Fitting a nanobody to an acidic face of a cyanobacterial toxin

A phenylalanine sits on a loop of the target, directly beside an aspartate, in a site where oily side chains are interspersed with acids. The target is a cytotoxic translational repressor from a toxin-antitoxin stability system of Cyanobacteriota, possibly one domain of it, and the binder is a nanobody. All the structures and binding effects described here are computed, and none is measured.

Target sequence: MATRYHLKVHPKVTSEDVHILPEDLKTDFEEIFKPVLQEDPHKCDFLPWHNLTGGLQNYRALEIEWEGDPNAYRLVYRICEKPAPKRVEILSFAEHDPAYEKAKERLRRRRNK

Starting nanobody: QVQLVESGGGLVQAGGSLKVSCAASGRPISLFEVAWFRQAPGKEREFVSGIRRSDKTEYADSVKGRFTISRDNTKNTVSLQMDSLKPEDTAVYYCAAFLGRYGNLEPEERFSYWGQGTQVTVSS

Predicted structure:
């Protein structure tokens, strides 16, 4: 039985991103995306995802459909196997372009500390 | 991950009724959008009916008014009540599901989980 990953959710995902999501996506964040990432962030239970590059190297984005648009939302995250405990770091959850913009800013601020 | 198992297929006379069910295990069915597809001999598999996580239902034109899809979260099942059956409804009926929300339930390639199918035969 594989062990679950810990979740490390960026504070601004909770304080900013979630508040502007549609109610159904707020629900999906808690009931689908968090559990799926904790159980197996590599397979994501067949949820679509892709690797990111450049300023978000080593990050991934879940591709989240909304109202028929498969490019509507993105959840940006990273899988950290080491050091223990293994974890998934969630950096942003927003509409497509803001998701990447917020993720880059949040990562840049962390690096400058 | 989820496993889907259909049941309730059989032989029925035209004008009769039959209920097929899709039981899910591994995850709550409430997290999925679920659809029934069917494939008659010599034909391509086609969308029959779907139920969204919001409980909104969708039907192919050929079955509207005769078929009713429903979900029972307590039993972790999705069912298709088929009334006023016609010989043209003869097919293998498949339950399919995907985790989350999609805008269109009709393209079969979007479904990640499939049952084995259950045969429905409508005799004249």
């Amino acid at each position: 039985m594989a062990t679950r990953y810990h979740l490390k959710v960026h504070p601004k995902v909770t304080s900013e991103d979630v508040h502007i999501l549609p109610e159904d996506l707020k629900t999906d964040f808690e009931e689908i995306f968090k559990p799926v990432l904790q159980e197996d962030p590599h397979k994501c239970d067949f949820l679509p995802w892709h690797n990111l590059t450049g300023g978000l190297q080593n990050y991934r984005a879940l591709e989240i459909e909304w109202e028929g648009d498969p490019n509507a939302y993105r959840l940006v995250y990273r899988i950290c196997e080491k050091p223990a405990p293994k974890r998934v770091e969630i950096l942003s959850f927003a509409e497509h372009d803001p998701a990447y913009e917020k993720a880059k800013e949040r990562l840049r601020r962390r690096r400058n500390k | 991950q989820v496993q889907l198992v259909e049941s309730g297929g059989g032989l029925v006379q035209a004008g009769g009724s039959l209920k097929v069910s899709c039981a899910a295990s591994g995850r709550p069915i409430s997290l999925f959008e679920v659809a029934w597809f069917r494939q008659a001999p010599g034909k391509e598999r086609e969308f029959v009916s779907g139920i969204r996580r919001s409980d909104k239902t969708e039907y192919a034109d050929s079955v509207k008014g005769r078929f009713t899809i429903s979900r029972d979260n307590t039993k972790n099942t999705v069912s298709l009540q088929m009334d006023s059956l016609k010989p043209e409804d003869t097919a293998v009926y498949y339950c399919a599901a995907f985790l989350g929300r999609y805008g269109n339930l009709e393209p079969e390639e979007r479904f990640s989980y499939w049952g084995q199918g259950t045969q429905v035969t409508v005799s004249s």

Numbering runs sequentially along each chain, with no antibody scheme. That phenylalanine is the target's F46, on a loop with D45, L47 and P48. A second target loop carries E65 through G68, and helices supply D24, D28, I32 and E39. Each round makes one or two replacements in the parent, meaning the best design so far.

How would you describe the impact on binding of S to W at position 112 with Y to N at position 113? Strongly negative, by prediction. In the parent, both CDR3 residues lie against the target's F46, and Y113 also hydrogen bonds to D45. The variant has no reliable docked structure. Tryptophan may crowd the spot, or asparagine may be too short to replace the tyrosine.

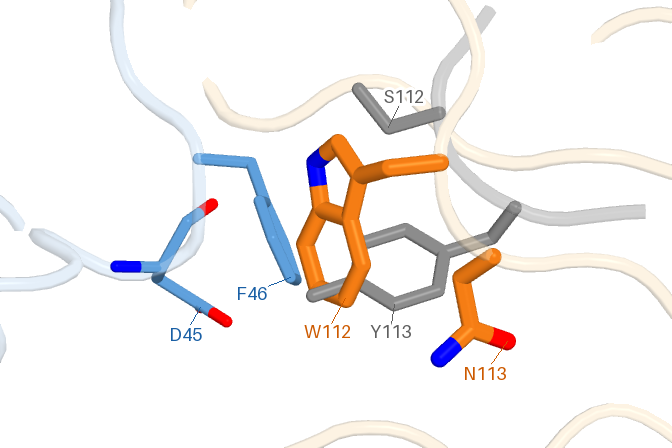
S to W at 112 and Y to N at 113 beside D45 and F46, with old side chains gray, new ones orange and target residues blue. The close-ups each come from a single predicted structure, whose polar contacts are dashed; some don't hold up in repeat predictions, and the text doesn't count them.

Is the variant with R to V at position 27 and S to N at position 112 an improvement over the parent? No, it is predicted to be a long step backward. R27, in CDR1, forms salt bridges with the target's E39 and D45, which a short, uncharged valine cannot do. The serine against F46 changes too, and with no dependable model of the complex, the blame cannot be divided.

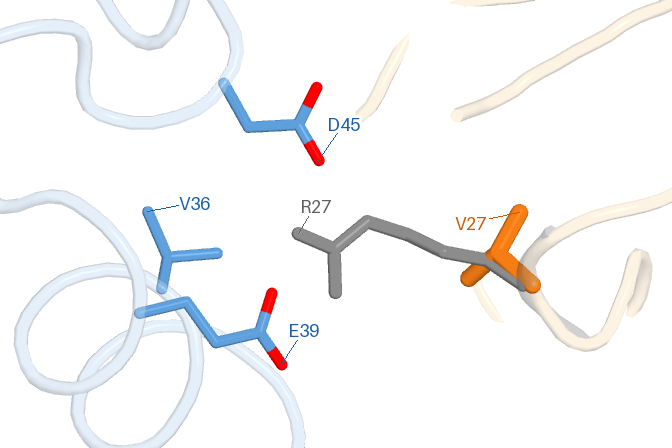
R to V at 27, laid onto the parent's pose near the target's V36, E39 and D45.

Briefly, what do L to N at position 99 and S to N at position 112 do to binding? They impair it severely in the prediction. The parent's L99, in CDR3, nestles against the target's I32, D45 and L47. A polar amide probably suits those oily neighbors poorly, but the variant cannot be placed with confidence, and N112 may contribute.

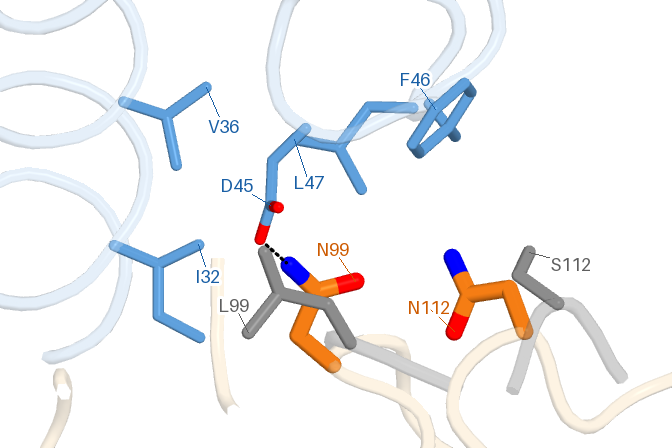
L to N at 99 and S to N at 112, with the target's I32, V36, D45, F46 and L47.

In which direction do Y to T at position 102 and G to Y at position 103 shift affinity? Upward; predicted affinity rises. T102 only grazes the target's E65, where the old tyrosine rested. Y103 keeps the glycine's backbone hydrogen bond to E65 and adds packing against E65 and G68. The ring may be better placed one step along CDR3, though neither replacement is tested alone. Both pass into the new parent.

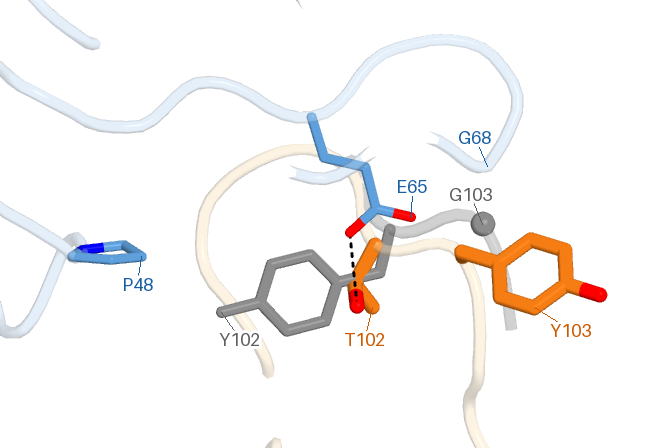
Y to T at 102 and G to Y at 103, near the target's P48, E65 and G68.

Are F to Y at position 98 and S to G at position 112 expected to increase affinity? No; a decrease is expected. Either ring at CDR3 position 98 just brushes the target's P48, while glycine gives up most of the serine's contact with F46. The binder's L99 also loses its packing on L47, and Y113 its hydrogen bond to the backbone of D45, suggesting a looser hold on this whole loop.

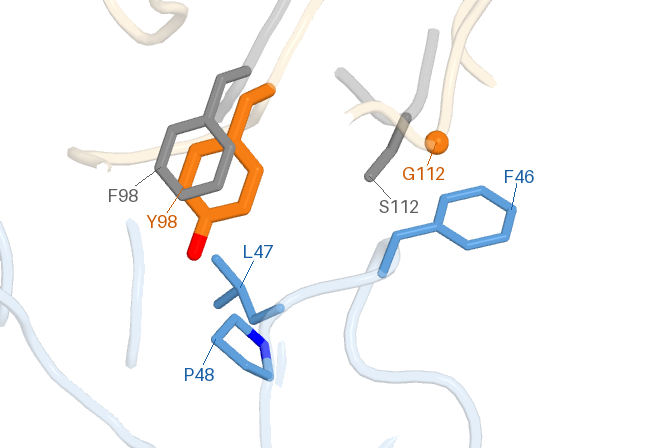
F to Y at 98 and S to G at 112, beside the target's F46, L47 and P48.

What is the impact of R to Y at position 27 with Y to I at position 103? Strongly negative, the prediction says. Y27 hydrogen bonds to the target's D45 but forfeits both salt bridges, whereas I103 keeps the contacts with E65 and G68. Elsewhere, the binder's L31 gains packing on E31, and L99 loses it on L47. The missing charge at 27 is the likelier cause, although it is not isolated.

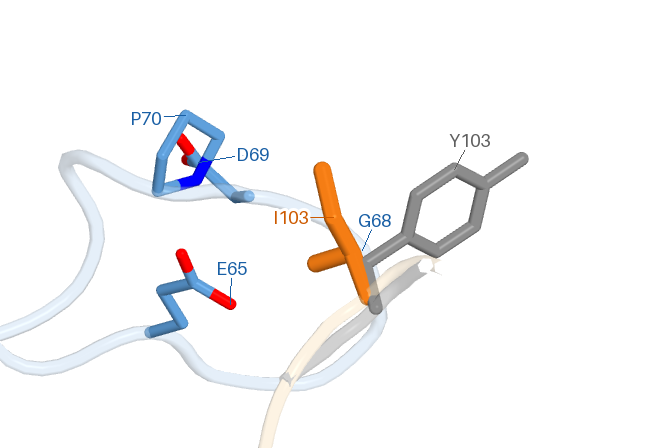
Y to I at 103, with the target's E65, G68, D69 and P70.

Does R to Q at position 52 with E to N at position 58 improve on the parent? Yes, an improvement is predicted. Neither CDR2 position touches the target consistently, before or after. The binder's Y103 gains packing on the target's E67, so an indirect adjustment of the loops is possible, but the contacts offer no firm explanation. Both replacements are carried forward.

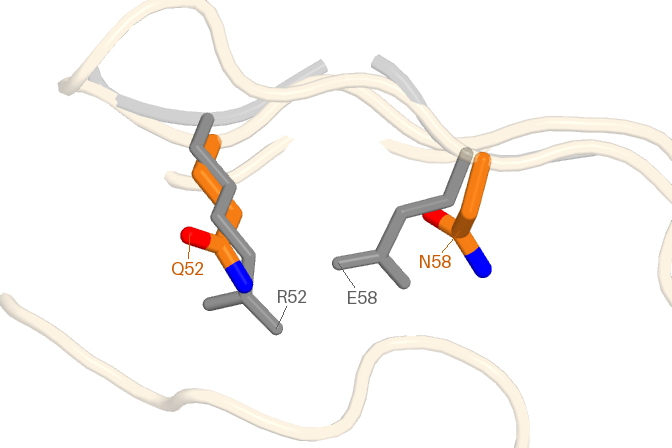
R to Q at 52 and E to N at 58, with no target residue close enough to draw.

And F to Y at position 98 with S to G at position 112, on this new parent? The pair impairs predicted binding here too. F98 now rests against the target's P48, and tyrosine does likewise. G112 again slips away from F46, and Y113 again loses its bond to the D45 backbone. The serine may help hold its neighbor in place, as glycine makes a loop more flexible.

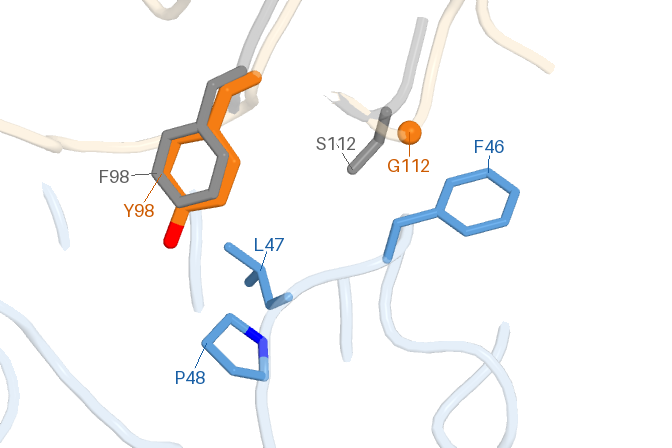
F to Y at 98 and S to G at 112, with the target's F46, L47 and P48.

Which way does R to M at position 53 move affinity? Downward; computed affinity drops sharply, and no trustworthy complex emerges. The parent's R53, in CDR2, forms a salt bridge with the target's D28. Methionine is long and flexible but uncharged, so this single replacement suggests that the charge matters.

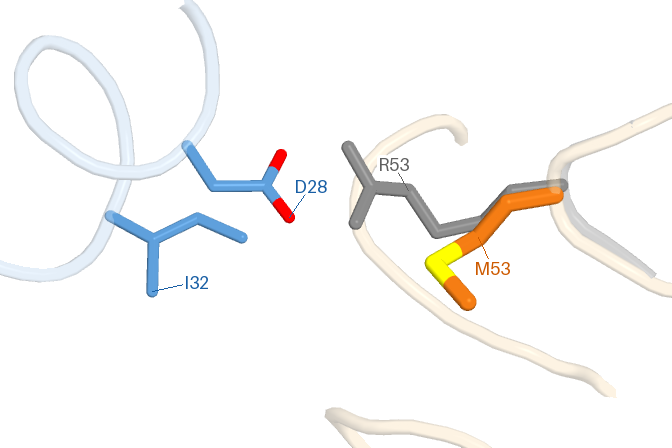
R to M at 53, laid onto the parent's pose by the target's D28 and I32.

Is L to E at position 99 expected to increase affinity? No; a large decrease is expected, with no convincing placement on the target. The replacement puts an acid where leucine packs among the target's I32, L47 and D45. Burying a charge against oily side chains is costly, and repulsion from D45 probably adds to the cost.

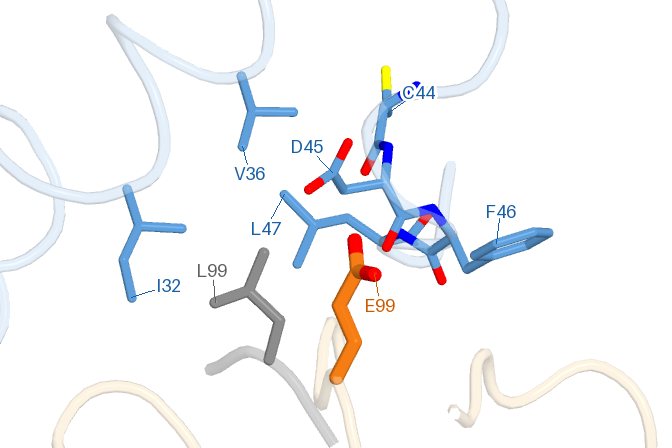
L to E at 99, laid onto the parent's pose among the target's I32, V36, C44, D45, F46 and L47.

How would you describe the impact of F to Y at position 98 with L to R at position 99? Strongly negative, according to the model, which finds no reliable pose. Tyrosine at 98 preserves contact with the target's P48 in earlier rounds, so suspicion falls on R99. Its charge complements D45, but it is probably too long and polar for the space beside I32 and L47.

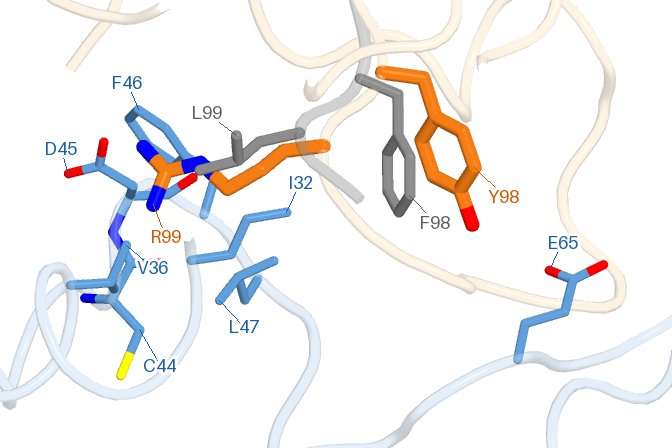
F to Y at 98 and L to R at 99, laid onto the parent's pose near the target's I32, V36, C44 through L47, and E65.

Is the variant with D to G at position 55 better than the parent? No, it is predicted to be on par. This CDR2 position makes no lasting contact with the target as either residue. Removing an acid from the binder brings no evident gain here, even against an acidic site, and the parent keeps D55.

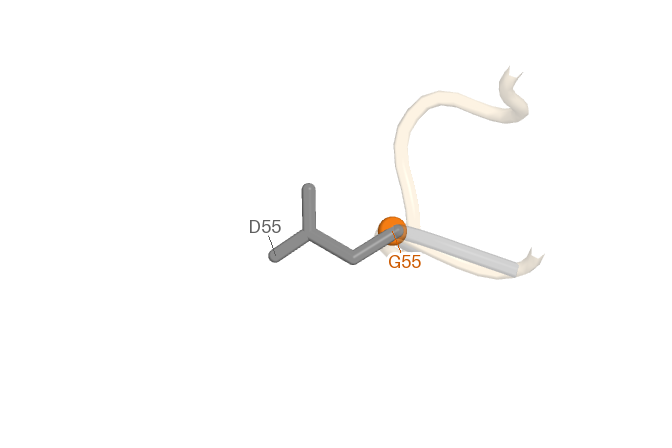
D to G at 55, with no target residue near enough to show.

Briefly, what do R to M at position 53 and S to G at position 112 do together? They impair predicted binding. M53 only skims the target's D28 and I32, and the salt bridge is gone. G112 makes little contact with F46, and Y113 once more loses its bond to the D45 backbone. The contacts do not explain why the setback is smaller than with M53 alone.

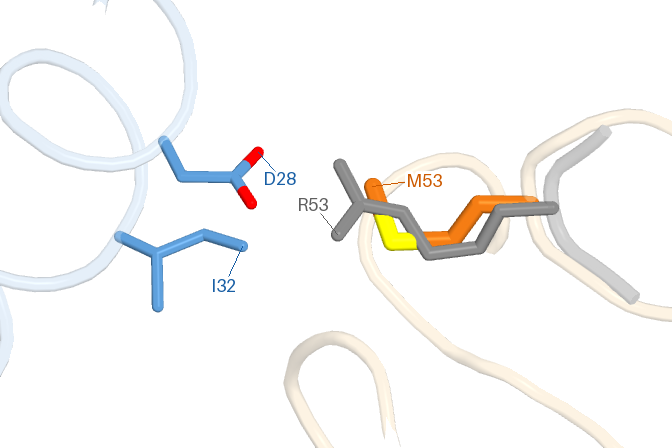
R to M at 53, beside the target's D28 and I32.

Where do T to K at position 102 and Y to K at position 103 take affinity? Downward; predicted affinity falls steeply. In the current parent, T102 hydrogen bonds to the target's E65, while Y103 binds E65 through its backbone and lies against E67 and G68. The double lysine variant has no credible docking, despite the acids nearby. Losing the threonine's bond or crowding positive charges together could be responsible.

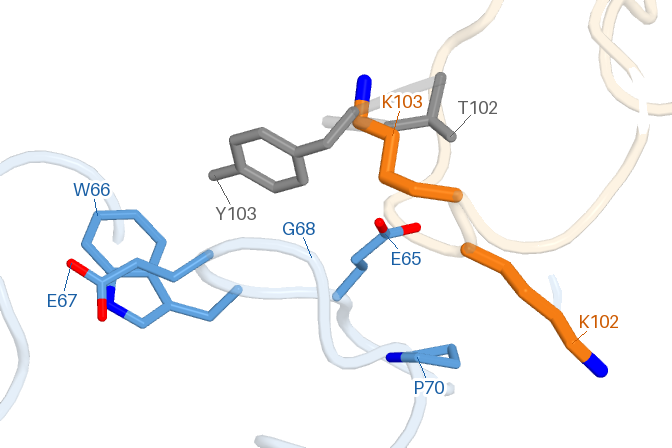
T to K at 102 and Y to K at 103, laid onto the parent's pose along the target's E65 through G68 and P70.

Is F to I at position 98 expected to raise affinity? No; little or no change is expected. The smaller isoleucine gives up the ring's contact with the target's P48 at no apparent cost, which suggests that this contact contributes little. The parent retains F98.

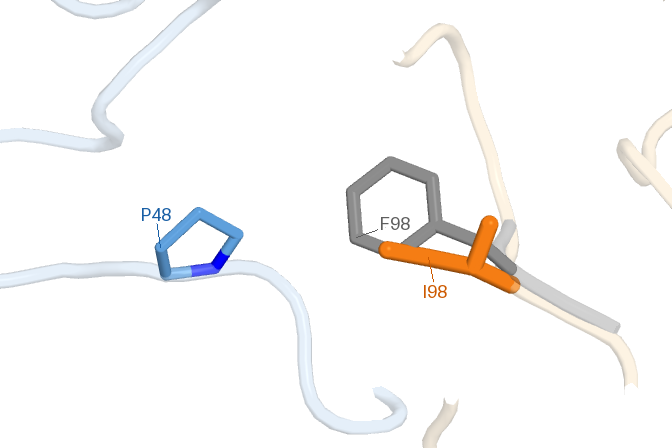
F to I at 98, next to the target's P48.

What impact does Q to L at position 52 have on binding? A negligible one, by prediction. Neither the amide nor the oily leucine engages the target steadily, so this CDR2 position seems to accept either. Q52 stays.

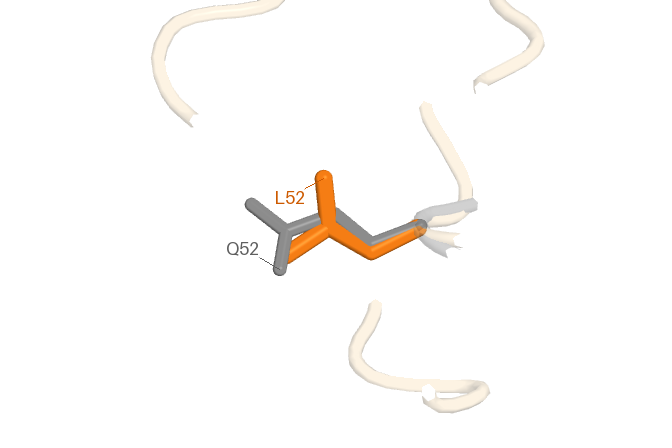
Q to L at 52, with no target residue within drawing range.

Does L to H at position 99 with Y to G at position 103 improve on the parent? No, it is modelled as a major step backward. H99 still packs against the target's I32 and L47, and even hydrogen bonds to D45. G103, however, loses the backbone bond to E65 and the packing on E67, retaining only glancing contact with E65 and G68. That loss, a more polar residue at 99, or both could account for the result.

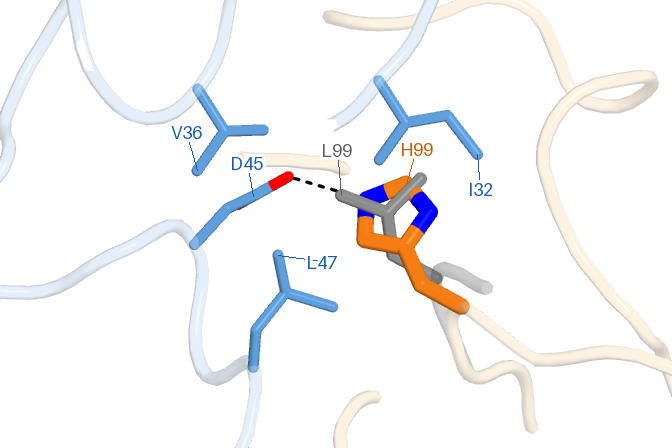
L to H at 99, among the target's I32, V36, D45 and L47.

In short, what do R to A at position 27 and S to T at position 112 do to binding? They greatly impair it in the prediction, leaving no dependable complex. Alanine cannot bridge to the target's E39 and D45, and threonine adds a methyl group where serine meets F46. Every round that removes R27 fares badly, though each includes a second replacement.

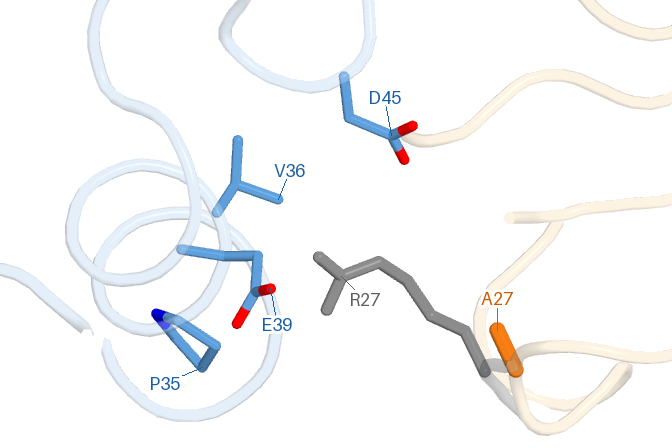
R to A at 27, laid onto the parent's pose near the target's P35, V36, E39 and D45.

In which direction does Y to R at position 103 shift affinity? Upward; predicted affinity rises. Arginine keeps the backbone hydrogen bond to the target's E65 and the packing against E67 and G68. No new salt bridge appears, so the contacts alone do not explain the gain. General attraction to this acidic loop is plausible, although the double lysine result shows that adding charge here is no guarantee. R103 is kept.

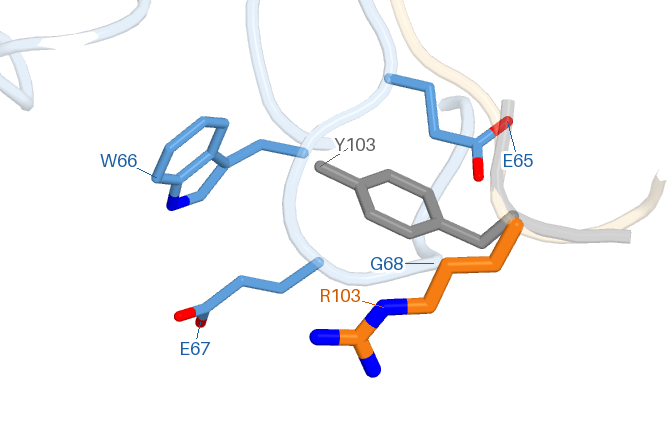
Y to R at 103, with the target's E65, W66, E67 and G68.

That variant is the best design overall, predicted to bind far better than the start and with a confidently modelled interface. It differs from the start by R to Q at position 52, E to N at position 58, Y to T at position 102 and G to R at position 103.

Final nanobody: QVQLVESGGGLVQAGGSLKVSCAASGRPISLFEVAWFRQAPGKEREFVSGIQRSDKTNYADSVKGRFTISRDNTKNTVSLQMDSLKPEDTAVYYCAAFLGRTRNLEPEERFSYWGQGTQVTVSS

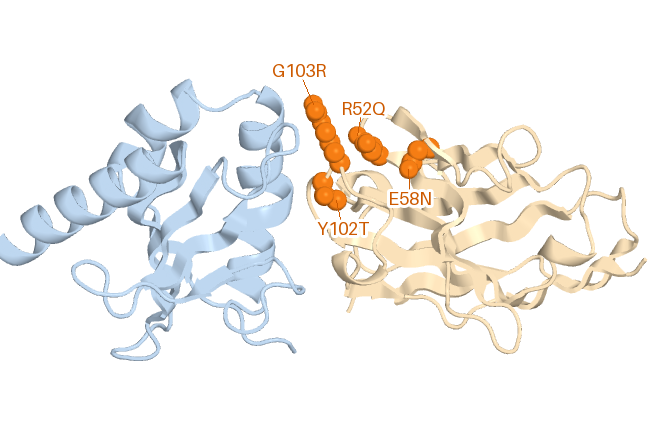
The whole final complex, with the target pale blue, the binder pale orange and the side chains that differ from the start as orange spheres.

What does this target want from a binder? The predictions favor arginines facing its acids: R27 against E39 and D45, and R53 against D28. The binder's R101 also bridges to D24 and D28, and R110 to E65, though neither is varied. Among these charges the predictions favor an oily leucine at 99, against the target's I32 and L47, and the pair S112 and Y113 against F46 and D45. Along the target's E65 loop, they favor a small hydrogen bonding threonine at 102 and an arginine at 103, which packs on E67 and G68 while its backbone holds E65.

The predictions argue against removing the charge at binder position 27 or 53, placing polar or charged residues at 99, and pairing lysines at 102 and 103. Every variant that changes S112 also does worse, though always with another replacement alongside. Positions 52, 55 and 98 each tolerate a replacement with little predicted effect.